Mutating a nanobody against gamma-glutamylcyclotransferase

The target was gamma-glutamylcyclotransferase from a Bacillota bacterium: MLRKYYLAYGSNLNLEQMKKRCHSFKVIDTINLQGYRLVYKGSEDNYAYLTIEKCENSYVPLALFSISLFDTIALDNYEGYPFFYSKKYFTVDIEGKEKDAFLYVMNNDNDYHIPLDEYVEICKKGYKDFNFDEAILDKAYSDTCKNIKKLELKR

The starting nanobody, numbered sequentially along its chain, was: QVQLVESGGGLVQAGGSLRLSCVVSGSTFAFLNIGWYRQAPGKQRELVAAIKFYGGTEYVDSVKGRFTISKDNAKKTVYLQMNSLKPEDTADYFCNLKDRLYPGEEVWGQGTQVTVSS

This is the structural model for those sequences.
């Protein structure tokens, strides 16, 4: 069976949510993506979601999933690919073999905005599921706030 | 719990306009993909237009350029503006929601009848 490899950093870390979305996923590994940070972007406050952007001396913890082609279609629909999120590819090592893995990155036509509290809690549950450092999510929120203020001051 | 209240249907002459409304309660509106479907007598229910949680829209080809789906996040309401109506648009129109975060949940409204006379 053809498998795809998916790197998750947001709400799909929440295994309860992931089970509802993907029926044949397997957790393969966790890795840190160096040179990126988490932020929230979207159309307006309460309609913002996680994405990553380049940031020296920062990292984003990722879960690596093996998923089916059907699961890939379900994830694409969930993420609004290719119009809301696009795919970015990385080479990962799985049992000594190089494989291509993808993650979703939000398209550049969205601005920094404050997410809905319920969304943040879903992502925090995902961090707990993988024993990731929740301070990284707290920093994503505070970094988002700082960038919103920075843009307001330039007006 | 989760409720969809449709309104705005009625009888209109060909070439006329109607605006359908779907008010959502009991769910987190930011998480929803919402669509308008229609069903004519003896036909299968078909998607007319959808608006995604992020604001992107989709239309069936037969309504492109004539119908516009939109939402008001503050009022938790989805609209279908139907212009240049044709007799072929006559159908029961249904609002449907799918929660992006809880995909097993699908909710339908009761429907609102649109009749386009020639």
């Amino acid at each position: 069976m053809l498998r795809k490899y998916y790197l998750a950093y947001g709400s799909n870390l929440n295994l309860e949510q992931m089970k509802k979305r993907c029926h044949s996923f397997k957790v393969i590994d966790t890795i840190n993506l160096q040179g990126y940070r988490l932020v929230y972007k979207g159309s307006e406050d309460n309609y913002a979601y996680l994405t990553i952007e380049k940031c020296e001396n920062s990292y984003v913890p990722l879960a690596l999933f093996s998923i089916s082609l059907f699961d890939t279609i379900a994830l694409d629909n969930y993420e609004g690919y290719p119009f809301f999120y696009s795919k970015k590819y990385f080479t990962v090592d799985i049992e000594g073999k190089e494989k291509d893995a993808f993650l979703y990155v939000m398209n550049n036509d969205n601005d920094y905005h404050i997410p809905l509290d319920e969304y943040v809690e879903i992502c925090k549950k995902g961090y707990k599921d993988f024993n990731f450092d929740e301070a990284i999510l707290d920093k994503a929120y505070s970094d988002t706030c700082k960038n919103i203020k920075k843009l307001e001051l330039k007006r | 719990q989760v409720q969809l209240v449709e309104s705005g249907g009625g009888l209109v002459q060909a070439g006329g306009s109607l605006r359908l409304s779907c008010v959502v309660s009991g769910s987190t509106f930011a998480f929803l993909n919402i669509g308008w479907y229609r069903q004519a007598p003896g036909k299968q229910r078909e998607l007319v237009a959808a608006i995604k949680f992020y604001g992107g829209t989709e239309y069936v080809d037969s309504v492109k350029g004539r119908f516009t789906i939109s939402k008001d996040n503050a009022k938790k309401t989805v609209y279908l503006q139907m212009n240049s109506l044709k007799p072929e648009d006559t159908a029961d129109y249904f609002c449907n929601l799918k929660d992006r975060l809880y995909p097993g949940e699908e909710v339908w409204g009761q429907g609102t009848q649109v009749t386009v006379s020639s």

Every structure and change in binding described here was computed, not measured.

The first trial put alanine in place of the binder's Phe53, a CDR2 residue that rested against target Tyr49 and Phe84. Predicted engagement of the target waned sharply. No reliable pose emerged, suggesting that a methyl group could not replace a ring between these aromatic neighbours.

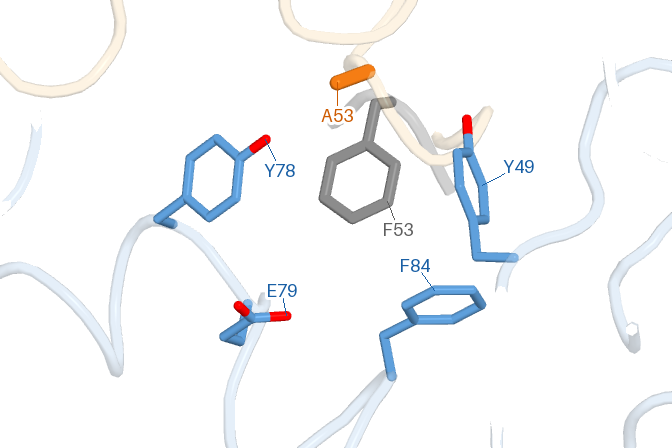
Alanine (orange) in place of Phe53 (gray), with target Tyr49, Tyr78, Glu79 and Phe84 (blue). Dashes in these pictures mark polar contacts in a single prediction; the text follows the consensus of the predictions, so the two can differ.

The second trial put glutamate in place of Tyr54, which lay against target Gly80, Phe83 and Phe84. This variant was predicted to be a far weaker binder than the running best. It could not be placed with confidence, and a charge probably suited that nonpolar patch poorly.

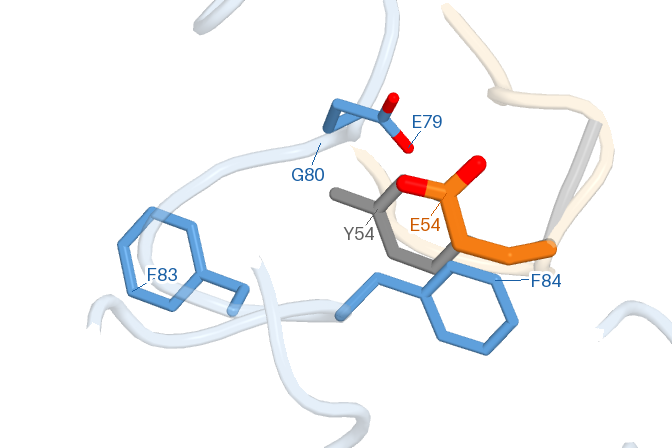
Glutamate in place of Tyr54, laid onto the earlier pose, with target Gly80, Phe83 and Phe84.

The third trial put tryptophan in place of Phe53, beside target Tyr49 and Phe84. The mutation made the modelled interaction stronger, and the variant became the running best. Trp53 kept both contacts and reached target Glu79, although binder Phe31 lost touch with target Ile122. The larger ring probably covered this surface more fully.

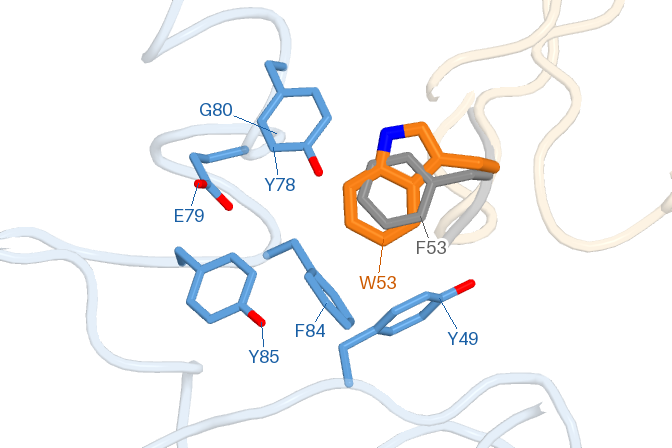
Tryptophan in place of Phe53, with target Tyr49, Glu79 and Phe84.

The fourth trial combined isoleucine in place of Gly56 in CDR2 with aspartate in place of Gly104 in CDR3. Neither glycine had touched the target consistently. Predicted binding of the mutant was greatly diminished. Ile56 only grazed target Phe83 and Asp104 found no lasting partner, while binder Thr28, Phe31 and Tyr54 lost contacts with target Glu118, Leu116 and Phe83, respectively. Either glycine may have permitted a useful loop shape.

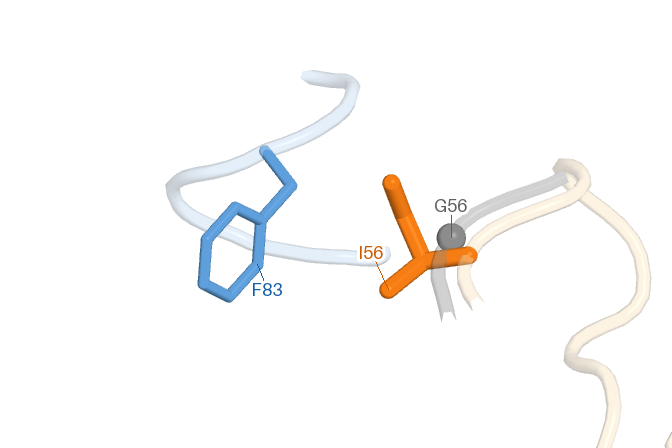
Isoleucine in place of Gly56, with target Phe83.

The fifth trial put lysine in place of Tyr102, a CDR3 residue that leaned on target Lys20 and hydrogen-bonded to target Glu118. With this mutation, affinity was expected to increase greatly, and Lys102 joined Trp53 in the running best. Yet the lysine made no persistent contact, and binder Arg100 lost its salt bridge to target Glu79. The contacts did not explain the gain.

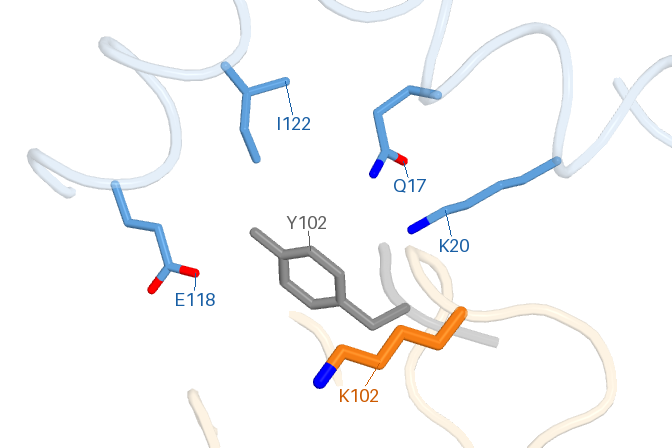
Lysine in place of Tyr102, with target Gln17, Lys20 and Glu118.

The sixth trial paired threonine in place of Tyr54 with valine in place of Arg100. The tyrosine had covered target Gly80, Phe83 and Phe84, while the CDR3 arginine lay along target Tyr78 and hydrogen-bonded to its backbone. The variant's computed affinity fell far below that of the running best. There was no dependable pose. Both short, branched replacements may have lacked reach, but their effects could not be separated.

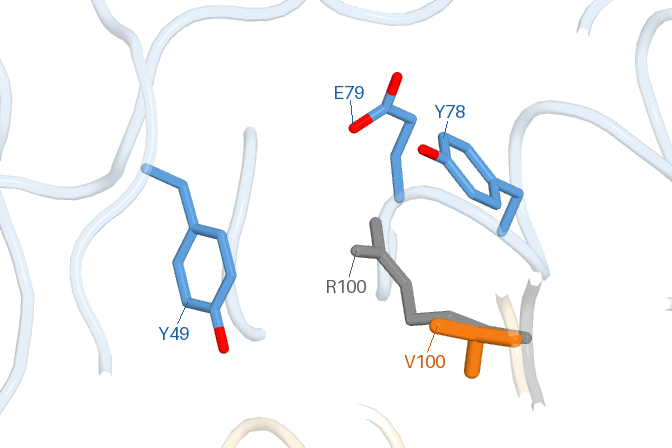
Valine in place of Arg100, laid onto the earlier pose, with target Tyr49, Tyr78 and Glu79.

The seventh trial put serine in place of Leu101 and glutamate in place of Pro103, both in CDR3. The leucine had touched target Gln17 and Tyr78, and the proline target Lys20. Modelled engagement of the target waned. Glu103 kept the Lys20 contact and formed a salt bridge with target Arg21, but Ser101 merely brushed target Gln17 and Arg21. Losing leucine's bulk or proline's rigidity may have outweighed the new charge pair.

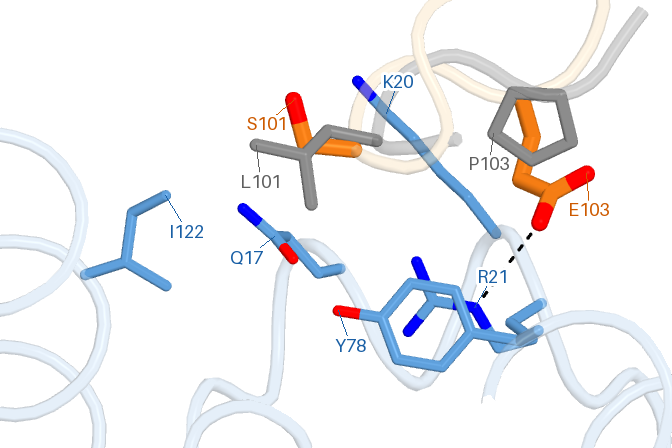
Serine in place of Leu101 and glutamate in place of Pro103, with target Gln17, Lys20, Arg21 and Tyr78.

The eighth trial put proline in place of Ala30 in CDR1, which touched target Tyr47 and made a backbone hydrogen bond to target Tyr49. As a variant of the running best, it was predicted to be a weaker binder. Pro30 retained both interactions and added target Asn46 and Leu116, so the contacts did not account for the loss. Proline may have strained the loop.

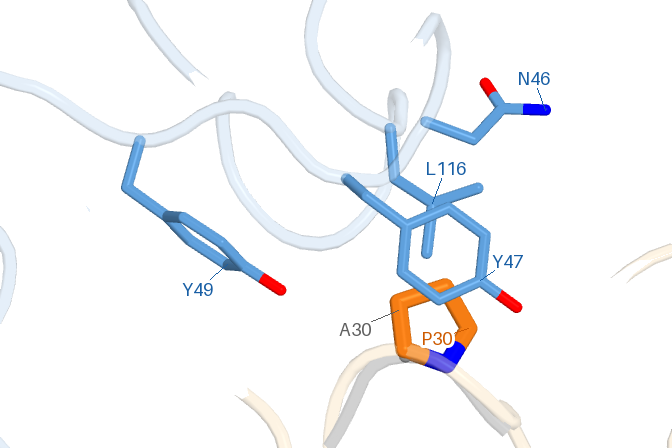
Proline in place of Ala30, with target Asn46, Tyr47, Tyr49 and Leu116.

The ninth trial put glutamine in place of Trp53 and aspartate in place of Tyr54. Together, those rings had covered target Tyr49, Glu79, Gly80, Phe83 and Phe84. Relative to the running best, the mutations made the computed interaction far weaker. No convincing pose remained, probably because smaller polar groups could not reproduce the aromatic packing.

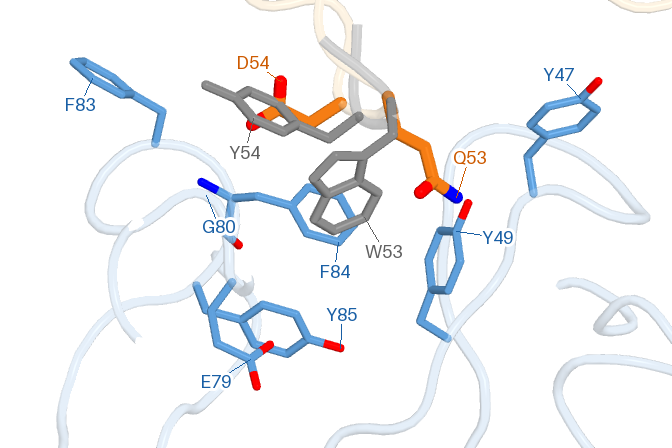
Glutamine in place of Trp53 and aspartate in place of Tyr54, laid onto the earlier pose, with target Tyr49, Phe83 and Phe84.

The tenth trial combined methionine in place of Phe29 with lysine in place of Arg100. The CDR1 phenylalanine had touched target Tyr47, and the arginine had packed and hydrogen-bonded with target Tyr78. Predicted binding of the mutant was enhanced, and both mutations entered the running best. Each new residue kept its predecessor's contacts. Binder Leu101 left target Tyr78 for Ile122 and gained a backbone hydrogen bond to target Gln17, while binder Thr28 traded its bond to target Glu118 for contact with Leu116. This resettling may have helped, but neither mutation could be credited alone.

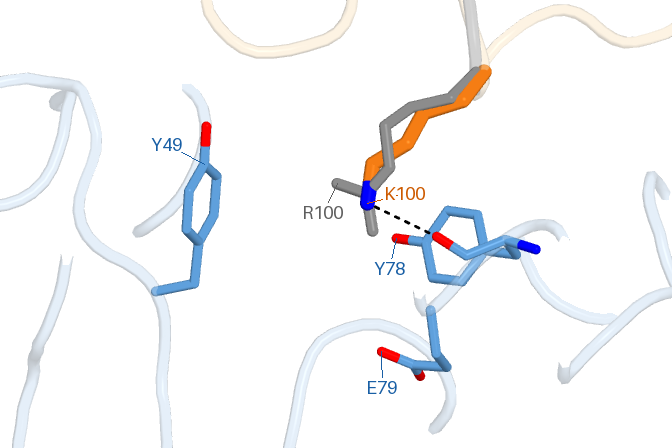
Lysine in place of Arg100, with target Tyr49, Tyr78 and Glu79.

The eleventh trial put tyrosine in place of Phe31, a CDR1 residue nestled against target Leu116, Glu118 and Tyr119. With this mutation, affinity was expected to decrease steeply. The ring exchanged target Glu118 for Tyr49, and binder framework residue Asn73 lost its hydrogen bond to target Glu44. Accommodating the added hydroxyl may have disturbed the wider fit.

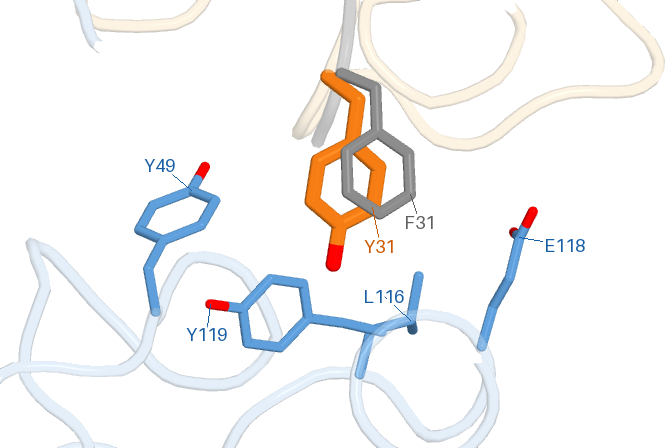
Tyrosine in place of Phe31, with target Tyr49, Leu116, Glu118 and Tyr119.

The twelfth trial put isoleucine in place of Thr28 and proline in place of Leu101. The CDR1 threonine had touched target Leu116, while the leucine met target Gln17 and Ile122 and bonded to the former through its backbone. The variant's predicted affinity dropped far below that of the running best. The pose shifted: Ile28 spread over target Leu116, Glu118, Tyr119 and Ile122, Pro101 had no stable contact, and binder Met29 and Ala30 left target Tyr47. Either added bulk in CDR1 or a constrained CDR3 backbone could have been responsible.

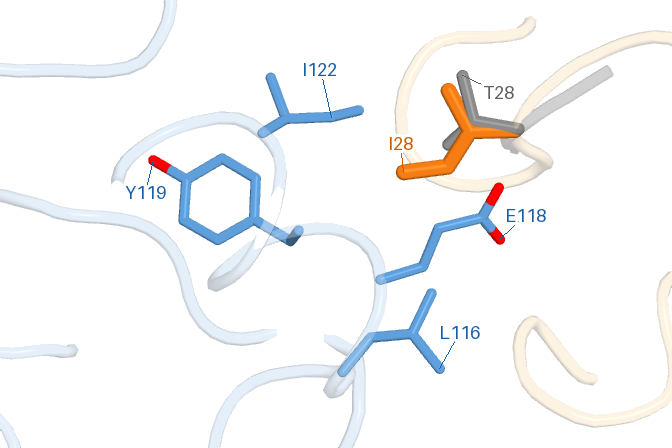
Isoleucine in place of Thr28, with the old binder laid onto the new pose beside target Leu116, Glu118, Tyr119 and Ile122.

The thirteenth trial put tyrosine in place of Lys100, which lay along target Tyr78 and bonded to its backbone. Computed engagement of the target waned markedly. Tyr100 still touched that residue and gained a backbone bond to target Arg21, but the original hydrogen bond vanished, as did binder Tyr54's contact with target Phe83. A rigid ring probably fitted less well than a flexible, positively charged chain.

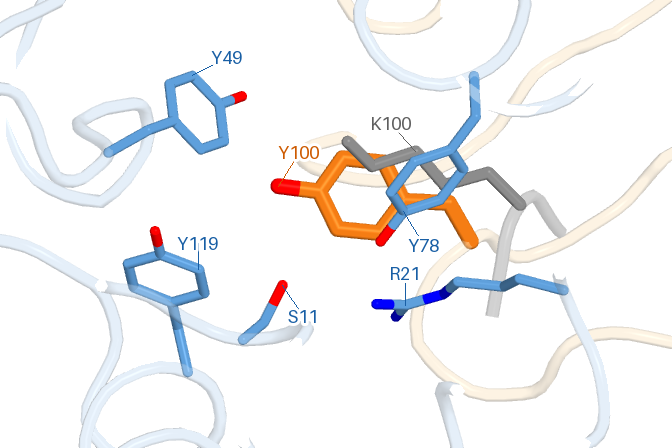
Tyrosine in place of Lys100, with target Arg21, Tyr49 and Tyr78.

The fourteenth trial put glutamine in place of Tyr54, over target Gly80, Phe83 and Phe84. This variant was predicted to be a much weaker binder than the running best. Its pose was uncertain. Because glutamine is neutral, charge alone seemed unlikely to explain the earlier glutamate result.

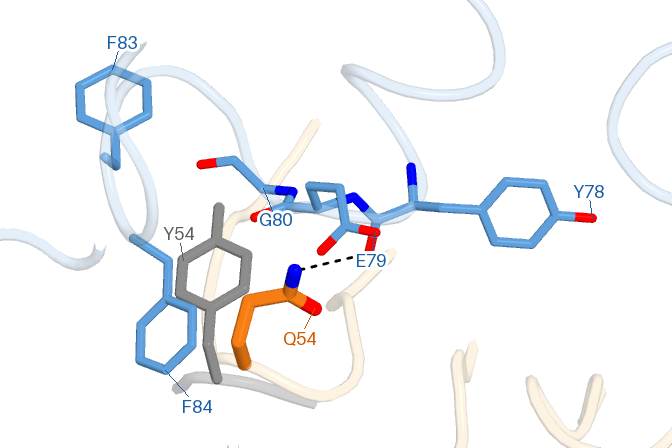
Glutamine in place of Tyr54, with target Gly80, Phe83 and Phe84.

The fifteenth trial put aspartate in place of Tyr54 on the same patch, this time with Trp53 intact. The mutation made the modelled interaction far weaker. No trustworthy pose was found, suggesting that the neighbouring tryptophan could not compensate for a short, charged residue here.

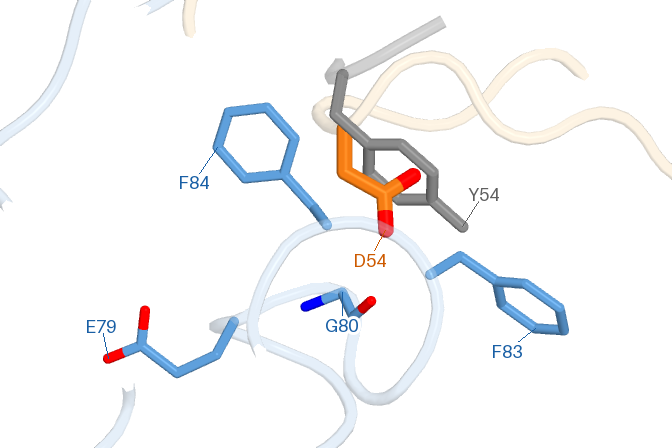
Aspartate in place of Tyr54, laid onto the earlier pose, with target Glu79, Gly80, Phe83 and Phe84.

The sixteenth trial put phenylalanine in place of Tyr54, again facing target Gly80, Phe83 and Phe84. Predicted binding of the mutant was roughly preserved, and the running best kept its tyrosine. Phe54 made the same contacts, implying that the hydroxyl contributed little.

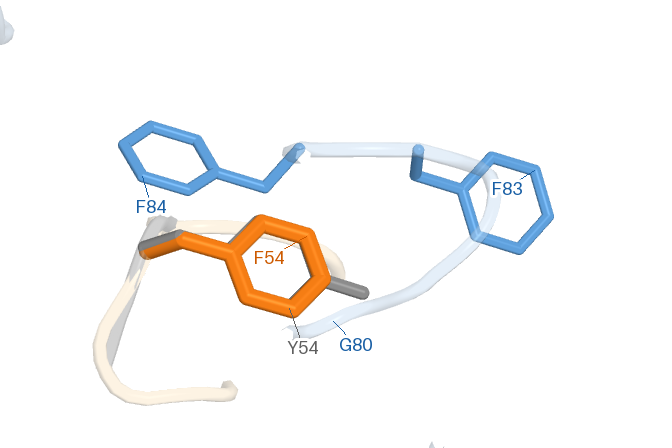
Phenylalanine in place of Tyr54, with target Gly80, Phe83 and Phe84.

The seventeenth trial put isoleucine in place of Tyr54, against that same surface. With this mutation, affinity was expected to decrease greatly. The binder could not be positioned reliably. Hydrophobicity alone seemed insufficient, and the target's phenylalanines probably favored a flat aromatic partner.

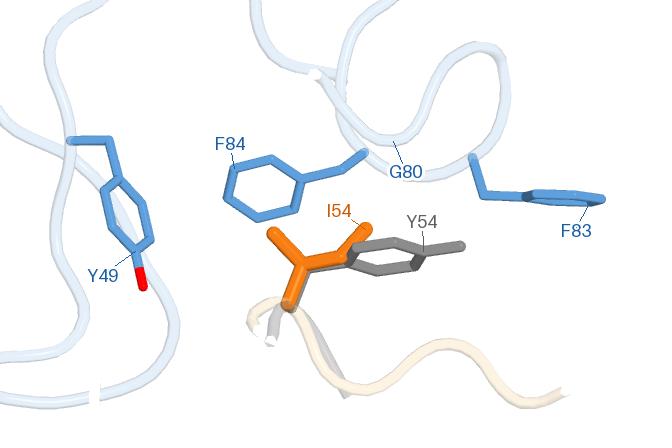
Isoleucine in place of Tyr54, with target Gly80, Phe83 and Phe84.

The eighteenth trial put phenylalanine in place of Leu101, which touched target Gln17 and Ile122. The variant's computed affinity about matched that of the running best, so leucine stayed. Phe101 additionally reached target Ser11, Tyr78 and Tyr119 and made a backbone bond to target Lys20, but binder Lys100 lost its bond to the backbone of target Tyr78. Gains and losses may have cancelled.

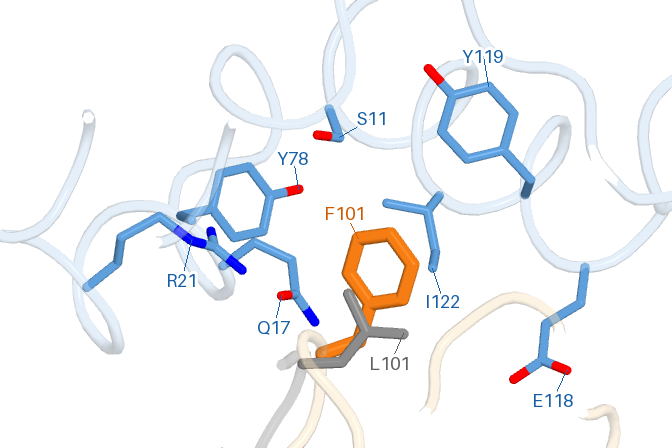
Phenylalanine in place of Leu101, with target Ser11, Gln17, Tyr78, Tyr119 and Ile122.

The best design overall carried methionine in place of Phe29, tryptophan in place of Phe53, and lysine in place of both Arg100 and Tyr102. Its interface was modelled with confidence, and it was predicted to bind far better than the starting nanobody.

Its sequence was: QVQLVESGGGLVQAGGSLRLSCVVSGSTMAFLNIGWYRQAPGKQRELVAAIKWYGGTEYVDSVKGRFTISKDNAKKTVYLQMNSLKPEDTADYFCNLKDKLKPGEEVWGQGTQVTVSS

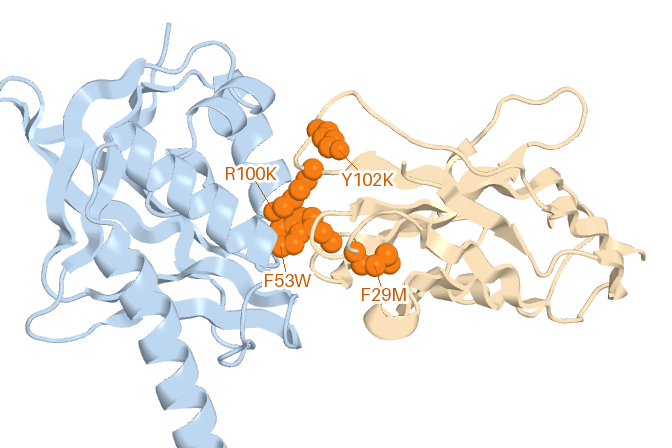
The final complex, with the target pale blue, the binder pale orange and the mutated side chains as orange spheres.

The predictions favored a binder with an aromatic pair in CDR2: tryptophan at 53 against target Tyr49, Glu79 and Phe84, and tyrosine or phenylalanine at 54 against target Gly80, Phe83 and Phe84. In CDR1 they favored alanine at 30 beside target Tyr47 and Tyr49, and phenylalanine at 31 against target Leu116, Glu118 and Tyr119. In CDR3 they favored a long, positively charged residue at 100 reaching the backbone of target Tyr78, leucine or phenylalanine at 101 near target Gln17 and Ile122, and lysine over tyrosine at 102. They argued against removing either CDR2 ring, placing proline at 30 or tyrosine at 31 or 100, and choosing a mutation merely because it added contacts.